Fitting a nanobody to the PH domain of Rho guanine nucleotide exchange factor 6

How does a nanobody grip a surface where oily side chains lie among polar groups and exposed backbone? Burying the oily parts can pay, but any polar group cut off from water needs a new partner. That is the problem posed by this site on the PH domain of mouse Rho guanine nucleotide exchange factor 6.

Target sequence: DIKTLGNVIFMSQVVMQHGACEEKEERYFLLFSSVLIMLSASPRMSGFMYQGKIPIAGMVVNRLDEIEGSDCMFEITGSTVERIVVHCNNNQDFQEWMEQLNRLTK

Starting nanobody, a VHH of 119 residues: EVQLVESGGGLVQPGGSLTLSCAASGFAVRDNLMAWYRQAPGKKRELVAGIFASGLRQYMDSVKGRFTISRDNAKNSVYLQMNSLRAEDTAVYYCATLRQDGGRIFMVWGQGTLVTVSS

Predicted complex (target, then binder):
Amino acid sequence: DIKTLGNVIFMSQVVMQHGACEEKEERYFLLFSSVLIMLSASPRMSGFMYQGKIPIAGMVVNRLDEIEGSDCMFEITGSTVERIVVHCNNNQDFQEWMEQLNRLTK
Amino acid sequence: EVQLVESGGGLVQPGGSLTLSCAASGFAVRDNLMAWYRQAPGKKRELVAGIFASGLRQYMDSVKGRFTISRDNAKNSVYLQMNSLRAEDTAVYYCATLRQDGGRIFMVWGQGTLVTVSS
Repeated sequence: DIKTLGNVIFMSQVVMQHGACEEKEERYFLLFSSVLIMLSASPRMSGFMYQGKIPIAGMVVNRLDEIEGSDCMFEITGSTVERIVVHCNNNQDFQEWMEQLNRLTK
Repeated sequence: EVQLVESGGGLVQPGGSLTLSCAASGFAVRDNLMAWYRQAPGKKRELVAGIFASGLRQYMDSVKGRFTISRDNAKNSVYLQMNSLRAEDTAVYYCATLRQDGGRIFMVWGQGTLVTVSS
């Protein structure tokens, strides 16, 4: 139940990739203090489809922006999730994701 | 019941300014993500600006430096100050917030207010 998670800390549209798969998927990431919720847009703008969640506990976040051709990218790993590579739409979103995720995981 | 009512749209010349207002009822704007979206004819609705409960503000690239989102928690209202308006800013502007009910997440929209930038 998402209503019990408190306020959304940050939200943005991202493009994500699972593991080594080249397939890119558009998602909305909603950050709460205890969990990151992943959604996709419904055909109507009024709704979202739940795609999954990643607990903040045990989450490992690494920025990839100093690696060749990886501007505005970071990865999420951890014992509870397969590696996810996240492509932010712009540098402002990327910096905010890094700030908030580093704050919550440290 | 959650309701959002936009106002302040109109016809303005390029380079001009407008302030849009969004009066919210049924919830507190201070506790919720509030956003402005816009939709031009034939185009998808796009995020213009958002303000998070923390006060963090978010803008689309093309409006940074020209638009400012703000809120007045005492009046339970959100504003969009639009400066240096351009023809491409012509659109219906919608106030929006995220809601959760029955395990679903969805956007609640106002009725929209039309902004026309034309010489």

Every structure and binding outcome here is a computational prediction, and none comes from an assay. The candidates form a ranked series, each made from the running best and compared with it. Mutations are always in the binder, and residues are numbered sequentially along each chain, not by an antibody scheme.

1. Binder Gln100, in CDR3, only grazes target Ile2 and Phe32. If the starting design acquires Gln100Phe, which way does binding move? Prediction: Upward, most likely, and this candidate becomes the running best. Phe100 packs against target Ile2, Leu30 and Phe32, while binder Leu33 gains contact with target Met11 and binder Gln58 with target Phe10. A nonpolar ring probably covers this oily cluster better than a polar amide does.

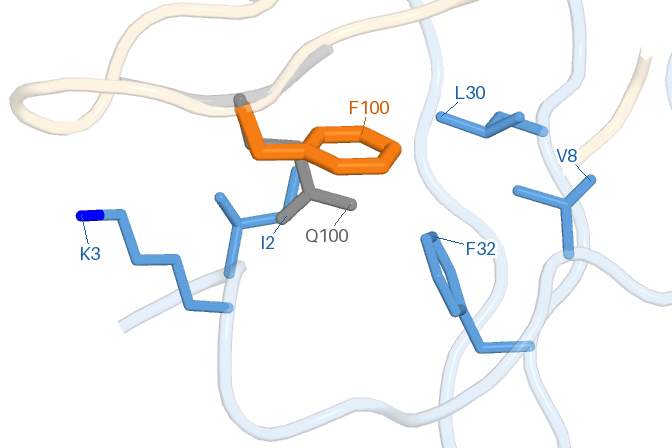
Gln100Phe beside target Ile2, Leu30 and Phe32, with the old side chain in gray, the new one in orange and target residues in blue. The close-ups each come from a single predicted structure, whose polar contacts are dashed; the text counts only contacts that most of the models share.

2. Binder Leu56, in CDR2, rests against target Phe10 and Glu96. True or false: the Leu56Asn candidate and the running best bind about equally? Prediction: False; the candidate binds far worse and has no reliable bound structure. Asparagine is close to leucine in size but polar, so it likely makes a poor partner for the target's ring.

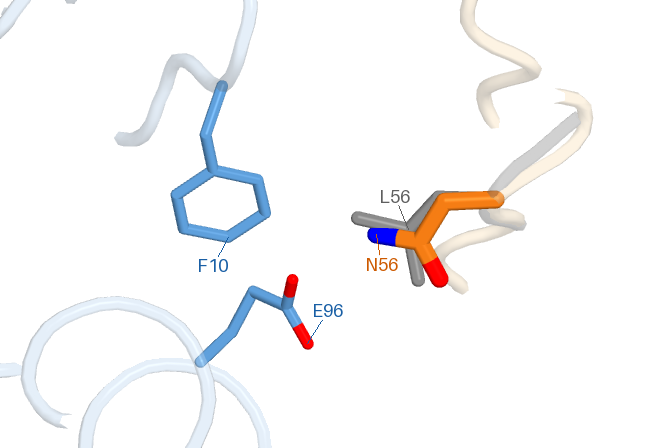
Leu56Asn, overlaid on the earlier design's pose, with target Phe10 and Glu96.

3. Binder Leu98, in CDR3, lies against Phe48 in a target loop. Does Leu98Ile reduce binding? Prediction: Yes, sharply, and the nanobody's placement becomes uncertain. The two side chains are equally large and both oily, which points to shape: isoleucine branches next to the backbone and may not fit the same space.

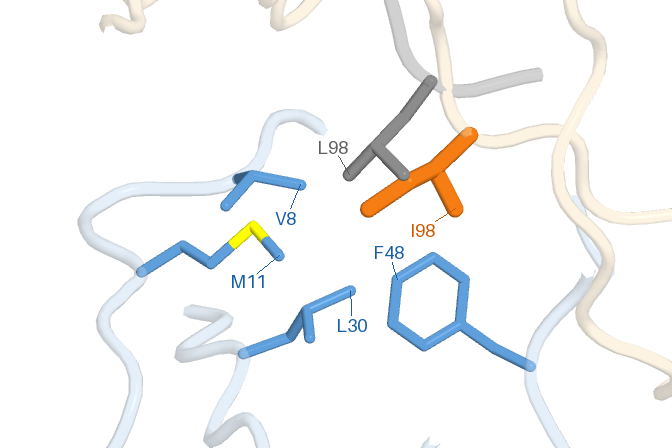
Leu98Ile among target Val8, Met11, Leu30 and Phe48.

4. Binder Phe52, in CDR2, spans target Val8, Ile9, Phe10 and Met11, where a loop runs into a strand. What does Phe52Leu do to binding? Prediction: It weakens binding greatly, leaving no dependable model of the complex. Leucine is still hydrophobic, but probably lacks the broad, flat face needed to cover this stretch.

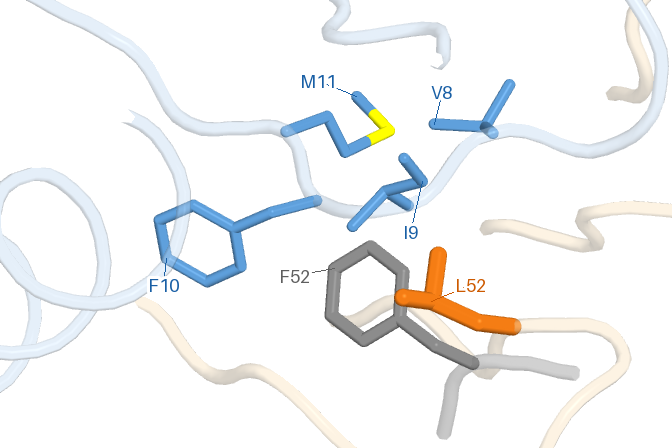
Phe52Leu alongside target Val8, Ile9, Phe10 and Met11.

5. Binder Arg57, in CDR2, just brushes Gln92 on a target helix. How does Arg57Leu alter the interaction? Prediction: The interaction is enhanced, and Leu57 joins Phe100 in the running best. The leucine itself makes no lasting target contact. Elsewhere, binder Trp109 gains a hydrogen bond to the backbone of target Met45, and binder Leu33 loses touch with target Met11. The benefit may be indirect, since contacts at position 57 do not explain it.

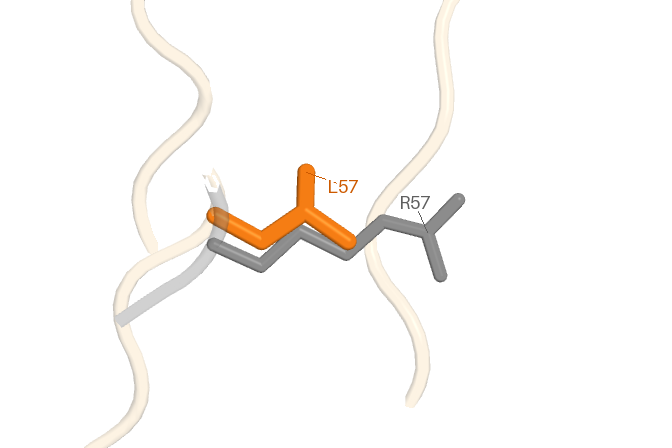
Arg57Leu, with no target residue near enough to be drawn.

6. Binder Phe100 sits against target Ile2, Leu30 and Phe32. If the running best acquires Phe100Tyr, where does binding go? Prediction: Steeply downward, most likely, with no trustworthy bound arrangement. Tyrosine adds only a hydroxyl, which may crowd this nonpolar cluster or be buried without a hydrogen-bond partner.

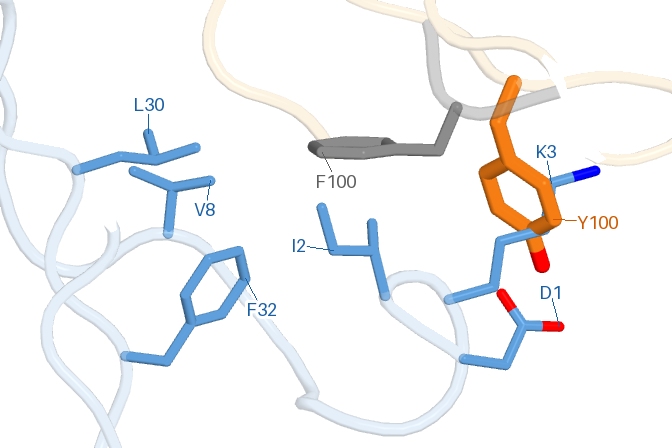
Phe100Tyr, superimposed on the earlier design's pose, near target Ile2, Leu30 and Phe32.

7. Binder Leu98 contacts the ring of target Phe48. Is it true that the Leu98Gln candidate binds about as well as the running best? Prediction: No; it binds much worse, and its position on the target is unresolved. A likely cost is stripping water from an amide to set it against a nonpolar surface.

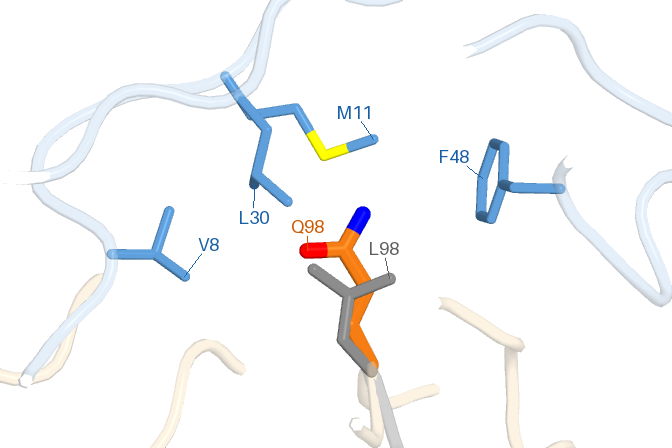
Leu98Gln, placed on the earlier design's pose, with target Met11, Leu30 and Phe48.

8. The ring of binder Phe100 reaches target Ile2, Leu30 and Phe32. Does Phe100Val reduce binding? Prediction: Yes, by a wide margin. Valine keeps Ile2 and Phe32 but misses Leu30. Binder Ile105 picks up target Ile37 while losing both its packing and its backbone hydrogen bond with target Phe48, and binder Asp61 parts from target Asn90. The shorter side chain seems to underfill its site and unsettle the rest of CDR3.

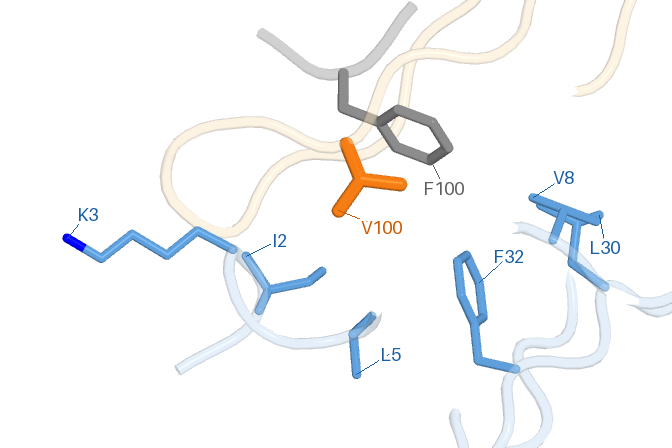
Phe100Val near target Ile2, Leu5, Leu30 and Phe32.

9. Binder Phe52 covers target Val8 through Met11, whereas binder Asp101, in CDR3, has no stable target contact. What does Phe52Gly/Asp101Pro do to binding? Prediction: It weakens binding severely, and no clear binding mode emerges. Removing the ring is a plausible cause, but proline could also distort CDR3, and the two effects cannot be separated here.

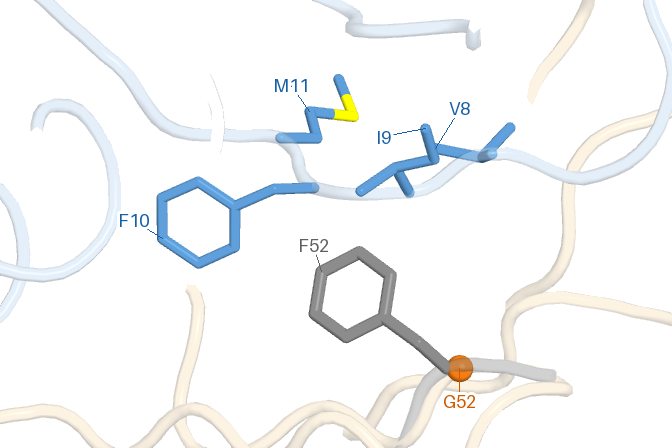
Phe52Gly, overlaid on the earlier design's pose, beside target Val8 through Met11.

10. Binder Phe100 meets the nonpolar trio of target Ile2, Leu30 and Phe32. How does Phe100Met alter the interaction? Prediction: The interaction is greatly diminished, and the complex is too uncertain to assign contacts. Methionine is oily but slender and flexible, so it probably cannot replace the rigid face of a ring.

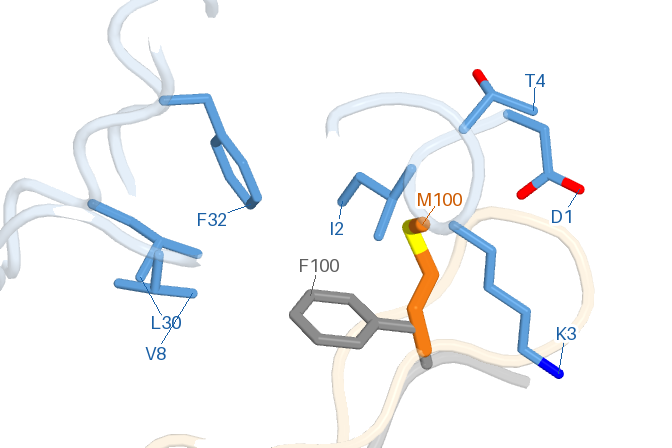
Phe100Met, set on the earlier design's pose, with target Ile2, Leu30 and Phe32.

11. Binder Ile105, in CDR3, touches target Ile2, Leu39 and Phe48, and its backbone hydrogen-bonds to that of Phe48. Binder Phe100 covers target Ile2, Leu30 and Phe32. If the running best acquires Phe100Asp/Ile105Val, which way does binding move? Prediction: Far downward, most likely, with no credible bound structure. Burying a charge among oily residues should be costly, and valine offers less packing surface, though neither mutation is tested alone.

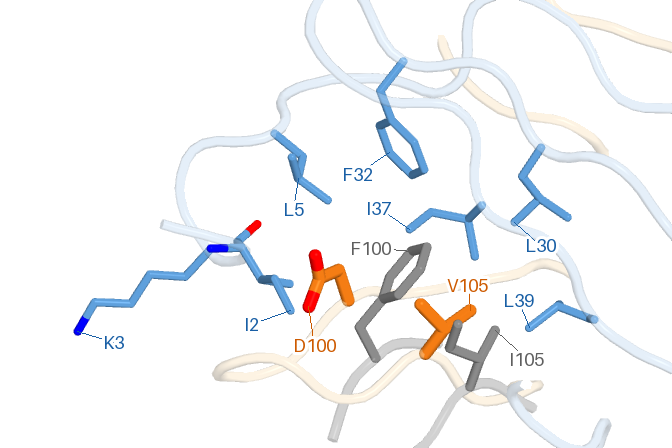
Phe100Asp/Ile105Val among target Ile2, Leu30, Phe32, Ile37 and Leu39.

12. Binder Phe52 lies along target Val8 through Met11, and binder Leu56 touches target Phe10 and Glu96. True or false: Phe52Thr/Leu56Asn leaves binding about equal to that of the running best? Prediction: False; the candidate binds far worse and cannot be placed with confidence. Two oily partners of target Phe10 turn polar, probably undoing CDR2 packing. Leu56Asn is already damaging alone, so threonine's share is unknown.

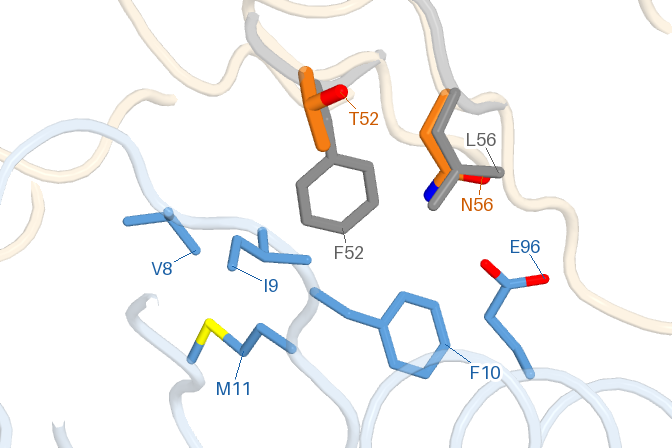
Phe52Thr/Leu56Asn, superimposed on the earlier design's pose, with target Val8 through Met11 and Glu96.

13. Binder Phe52 contacts target Val8 through Met11, while binder Ile105 contacts target Ile2, Leu39 and Phe48. Does Phe52Tyr/Ile105Tyr reduce binding? Prediction: No, it increases binding, and both tyrosines enter the running best. Tyr52 keeps target Val8, Ile9 and Phe10, and trades packing against Met11 for a hydrogen bond to its backbone. Tyr105 gives up target Ile2 but adds Leu30 and Ile37, retaining Leu39 and both interactions with Phe48. The new hydrogen bond, the wider coverage or both could account for the gain.

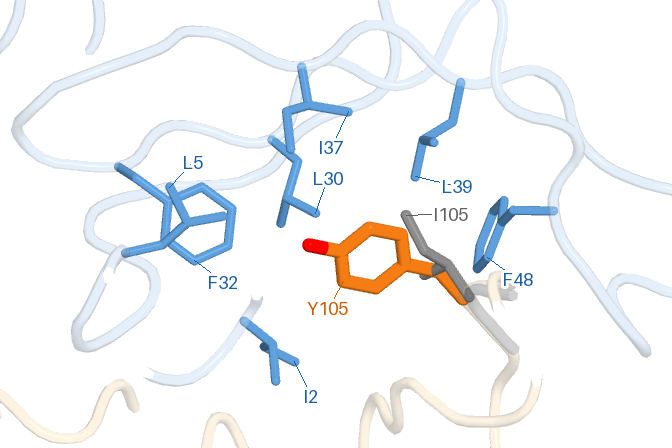
Ile105Tyr among target Ile2, Leu30, Ile37, Leu39 and Phe48.

14. Binder Tyr105 now lies against target Leu30, Ile37, Leu39 and Phe48. What does Tyr105Trp do to binding? Prediction: It strengthens binding, and this candidate becomes the running best. Trp105 lets go of target Ile37 but reaches Ile2 and Phe32, keeping the other contacts and the backbone hydrogen bond to Phe48. Its double ring likely does a better job of bridging a patch assembled from helix, strand and loop residues.

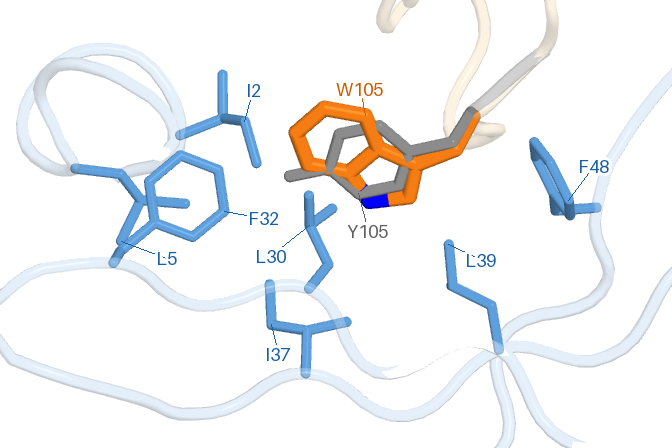
Tyr105Trp with target Ile2, Leu30, Phe32, Ile37, Leu39 and Phe48.

15. Binder Leu33, in CDR1, again touches target Met11 in the running best. Binder Tyr52 hydrogen-bonds to that residue's backbone and covers target Val8 through Phe10. How does Leu33Met/Tyr52Phe alter the interaction? Prediction: It leaves the interaction essentially unaltered, so the running best stays. Met33 keeps the Met11 contact, and Phe52 replaces the hydrogen bond with packing. The hydroxyl appears dispensable, unless the two mutations offset each other.

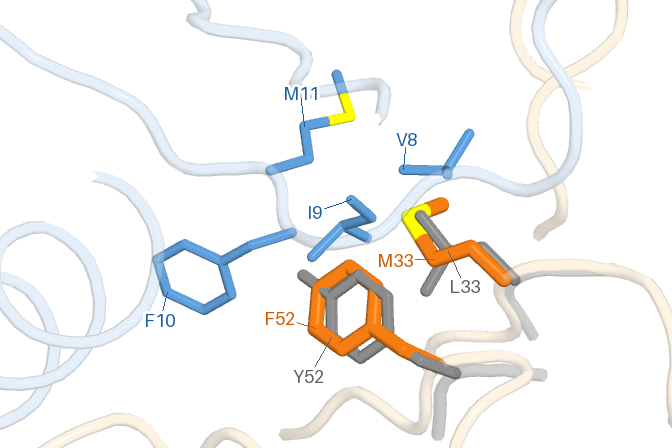
Leu33Met/Tyr52Phe beside target Val8, Ile9, Phe10 and Met11.

16. Binder Phe106, in CDR3, skims the target loop of Ser46, Gly47 and Phe48. If the running best acquires Phe106Met, where does binding go? Prediction: Probably nowhere; it stays flat, and Phe106 is kept. Methionine makes the same glancing contacts, which suggests that this side chain contributes little to the interface.

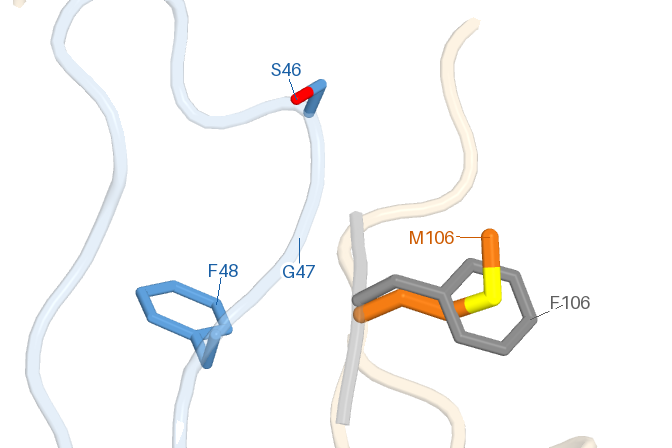
Phe106Met next to target Ser46, Gly47 and Phe48.

17. Binder Tyr52 packs along target Val8, Ile9 and Phe10 and hydrogen-bonds to the Met11 backbone. True or false: the Tyr52Leu candidate and the running best bind about equally? Prediction: False; the candidate binds much worse, with no well-defined complex. Leucine removes both ring and hydroxyl. Since phenylalanine is tolerated here, the ring is probably the loss that matters.

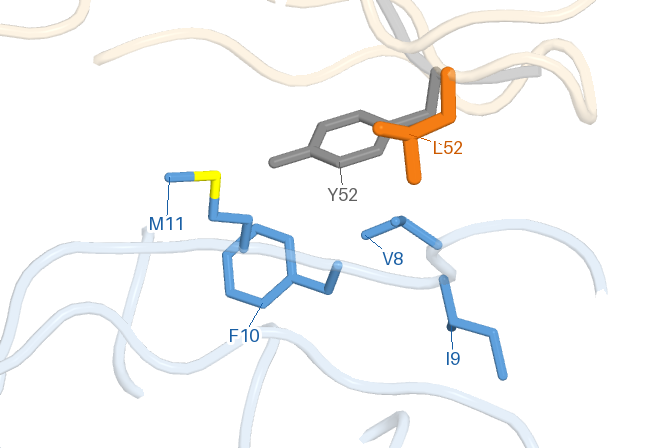
Tyr52Leu alongside target Val8 through Met11.

18. Binder Leu98 nestles against target Leu30 and Phe48. Does Leu98Tyr reduce binding? Prediction: Yes, heavily. Tyr98 keeps both contacts and adds target Met11, and binder Lys44 gains a salt bridge with target Glu26. Binder Trp105, however, exchanges its packing against target Phe48 for Ile37. The bulkier residue may push Trp105 out of its preferred seat, a reminder that added contacts need not mean a better fit.

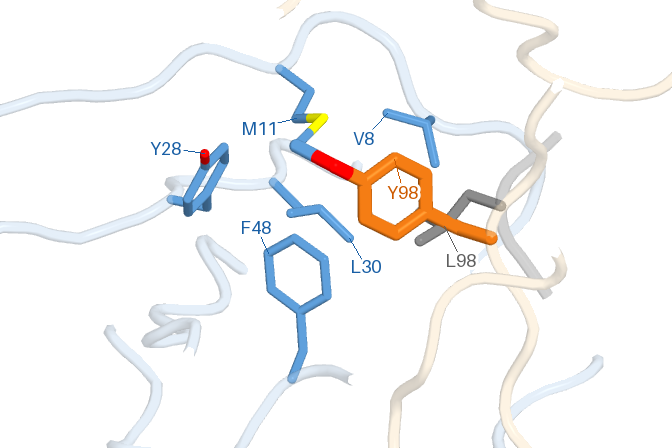
Leu98Tyr among target Met11, Tyr28, Leu30 and Phe48.

The best design overall is candidate 14, which carries Phe52Tyr/Arg57Leu/Gln100Phe/Ile105Trp relative to the start. It is predicted to bind far better than the starting nanobody, and its interface is modelled with confidence.

Final sequence: EVQLVESGGGLVQPGGSLTLSCAASGFAVRDNLMAWYRQAPGKKRELVAGIYASGLLQYMDSVKGRFTISRDNAKNSVYLQMNSLRAEDTAVYYCATLRFDGGRWFMVWGQGTLVTVSS

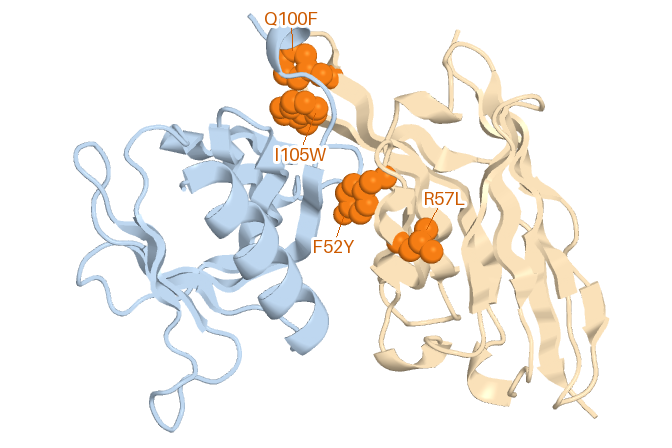
The whole final complex, with the target in pale blue, the binder in pale orange and side chains that differ from the start as orange spheres.

The predictions favor a binder that covers two largely hydrophobic patches with closely fitted side chains. CDR3 takes the patch formed by target Ile2, Leu30, Phe32, Leu39 and Phe48. Binder position 105 does best with tryptophan, which touches all five and makes a backbone hydrogen bond with Phe48. Position 100 favors phenylalanine, although its packing narrows to target Ile2 in the final model, and position 98 favors leucine. Binder Met107 also rests on target Phe48, but is never varied.

CDR2 takes the stretch from target Val8 to Met11. Here the predictions favor an aromatic ring at binder position 52, either tyrosine or phenylalanine, and leucine over asparagine at 56. Binder Tyr52 and Gln58 both supply hydrogen bonds to the target's Met11 backbone. At the margins, leucine is preferred to arginine at binder position 57 for no clear structural reason, and 106 accepts either phenylalanine or methionine.

The changes to avoid, by these predictions, are polar amides at binder positions 56, 98 and 100, loss of the ring at 52 or 100, and tyrosine at 98 or 100. Even swaps that look conservative, such as Leu98Ile and Phe100Met, carry large computed penalties, so this target appears to want the shape of each hydrophobic side chain matched as closely as its chemistry.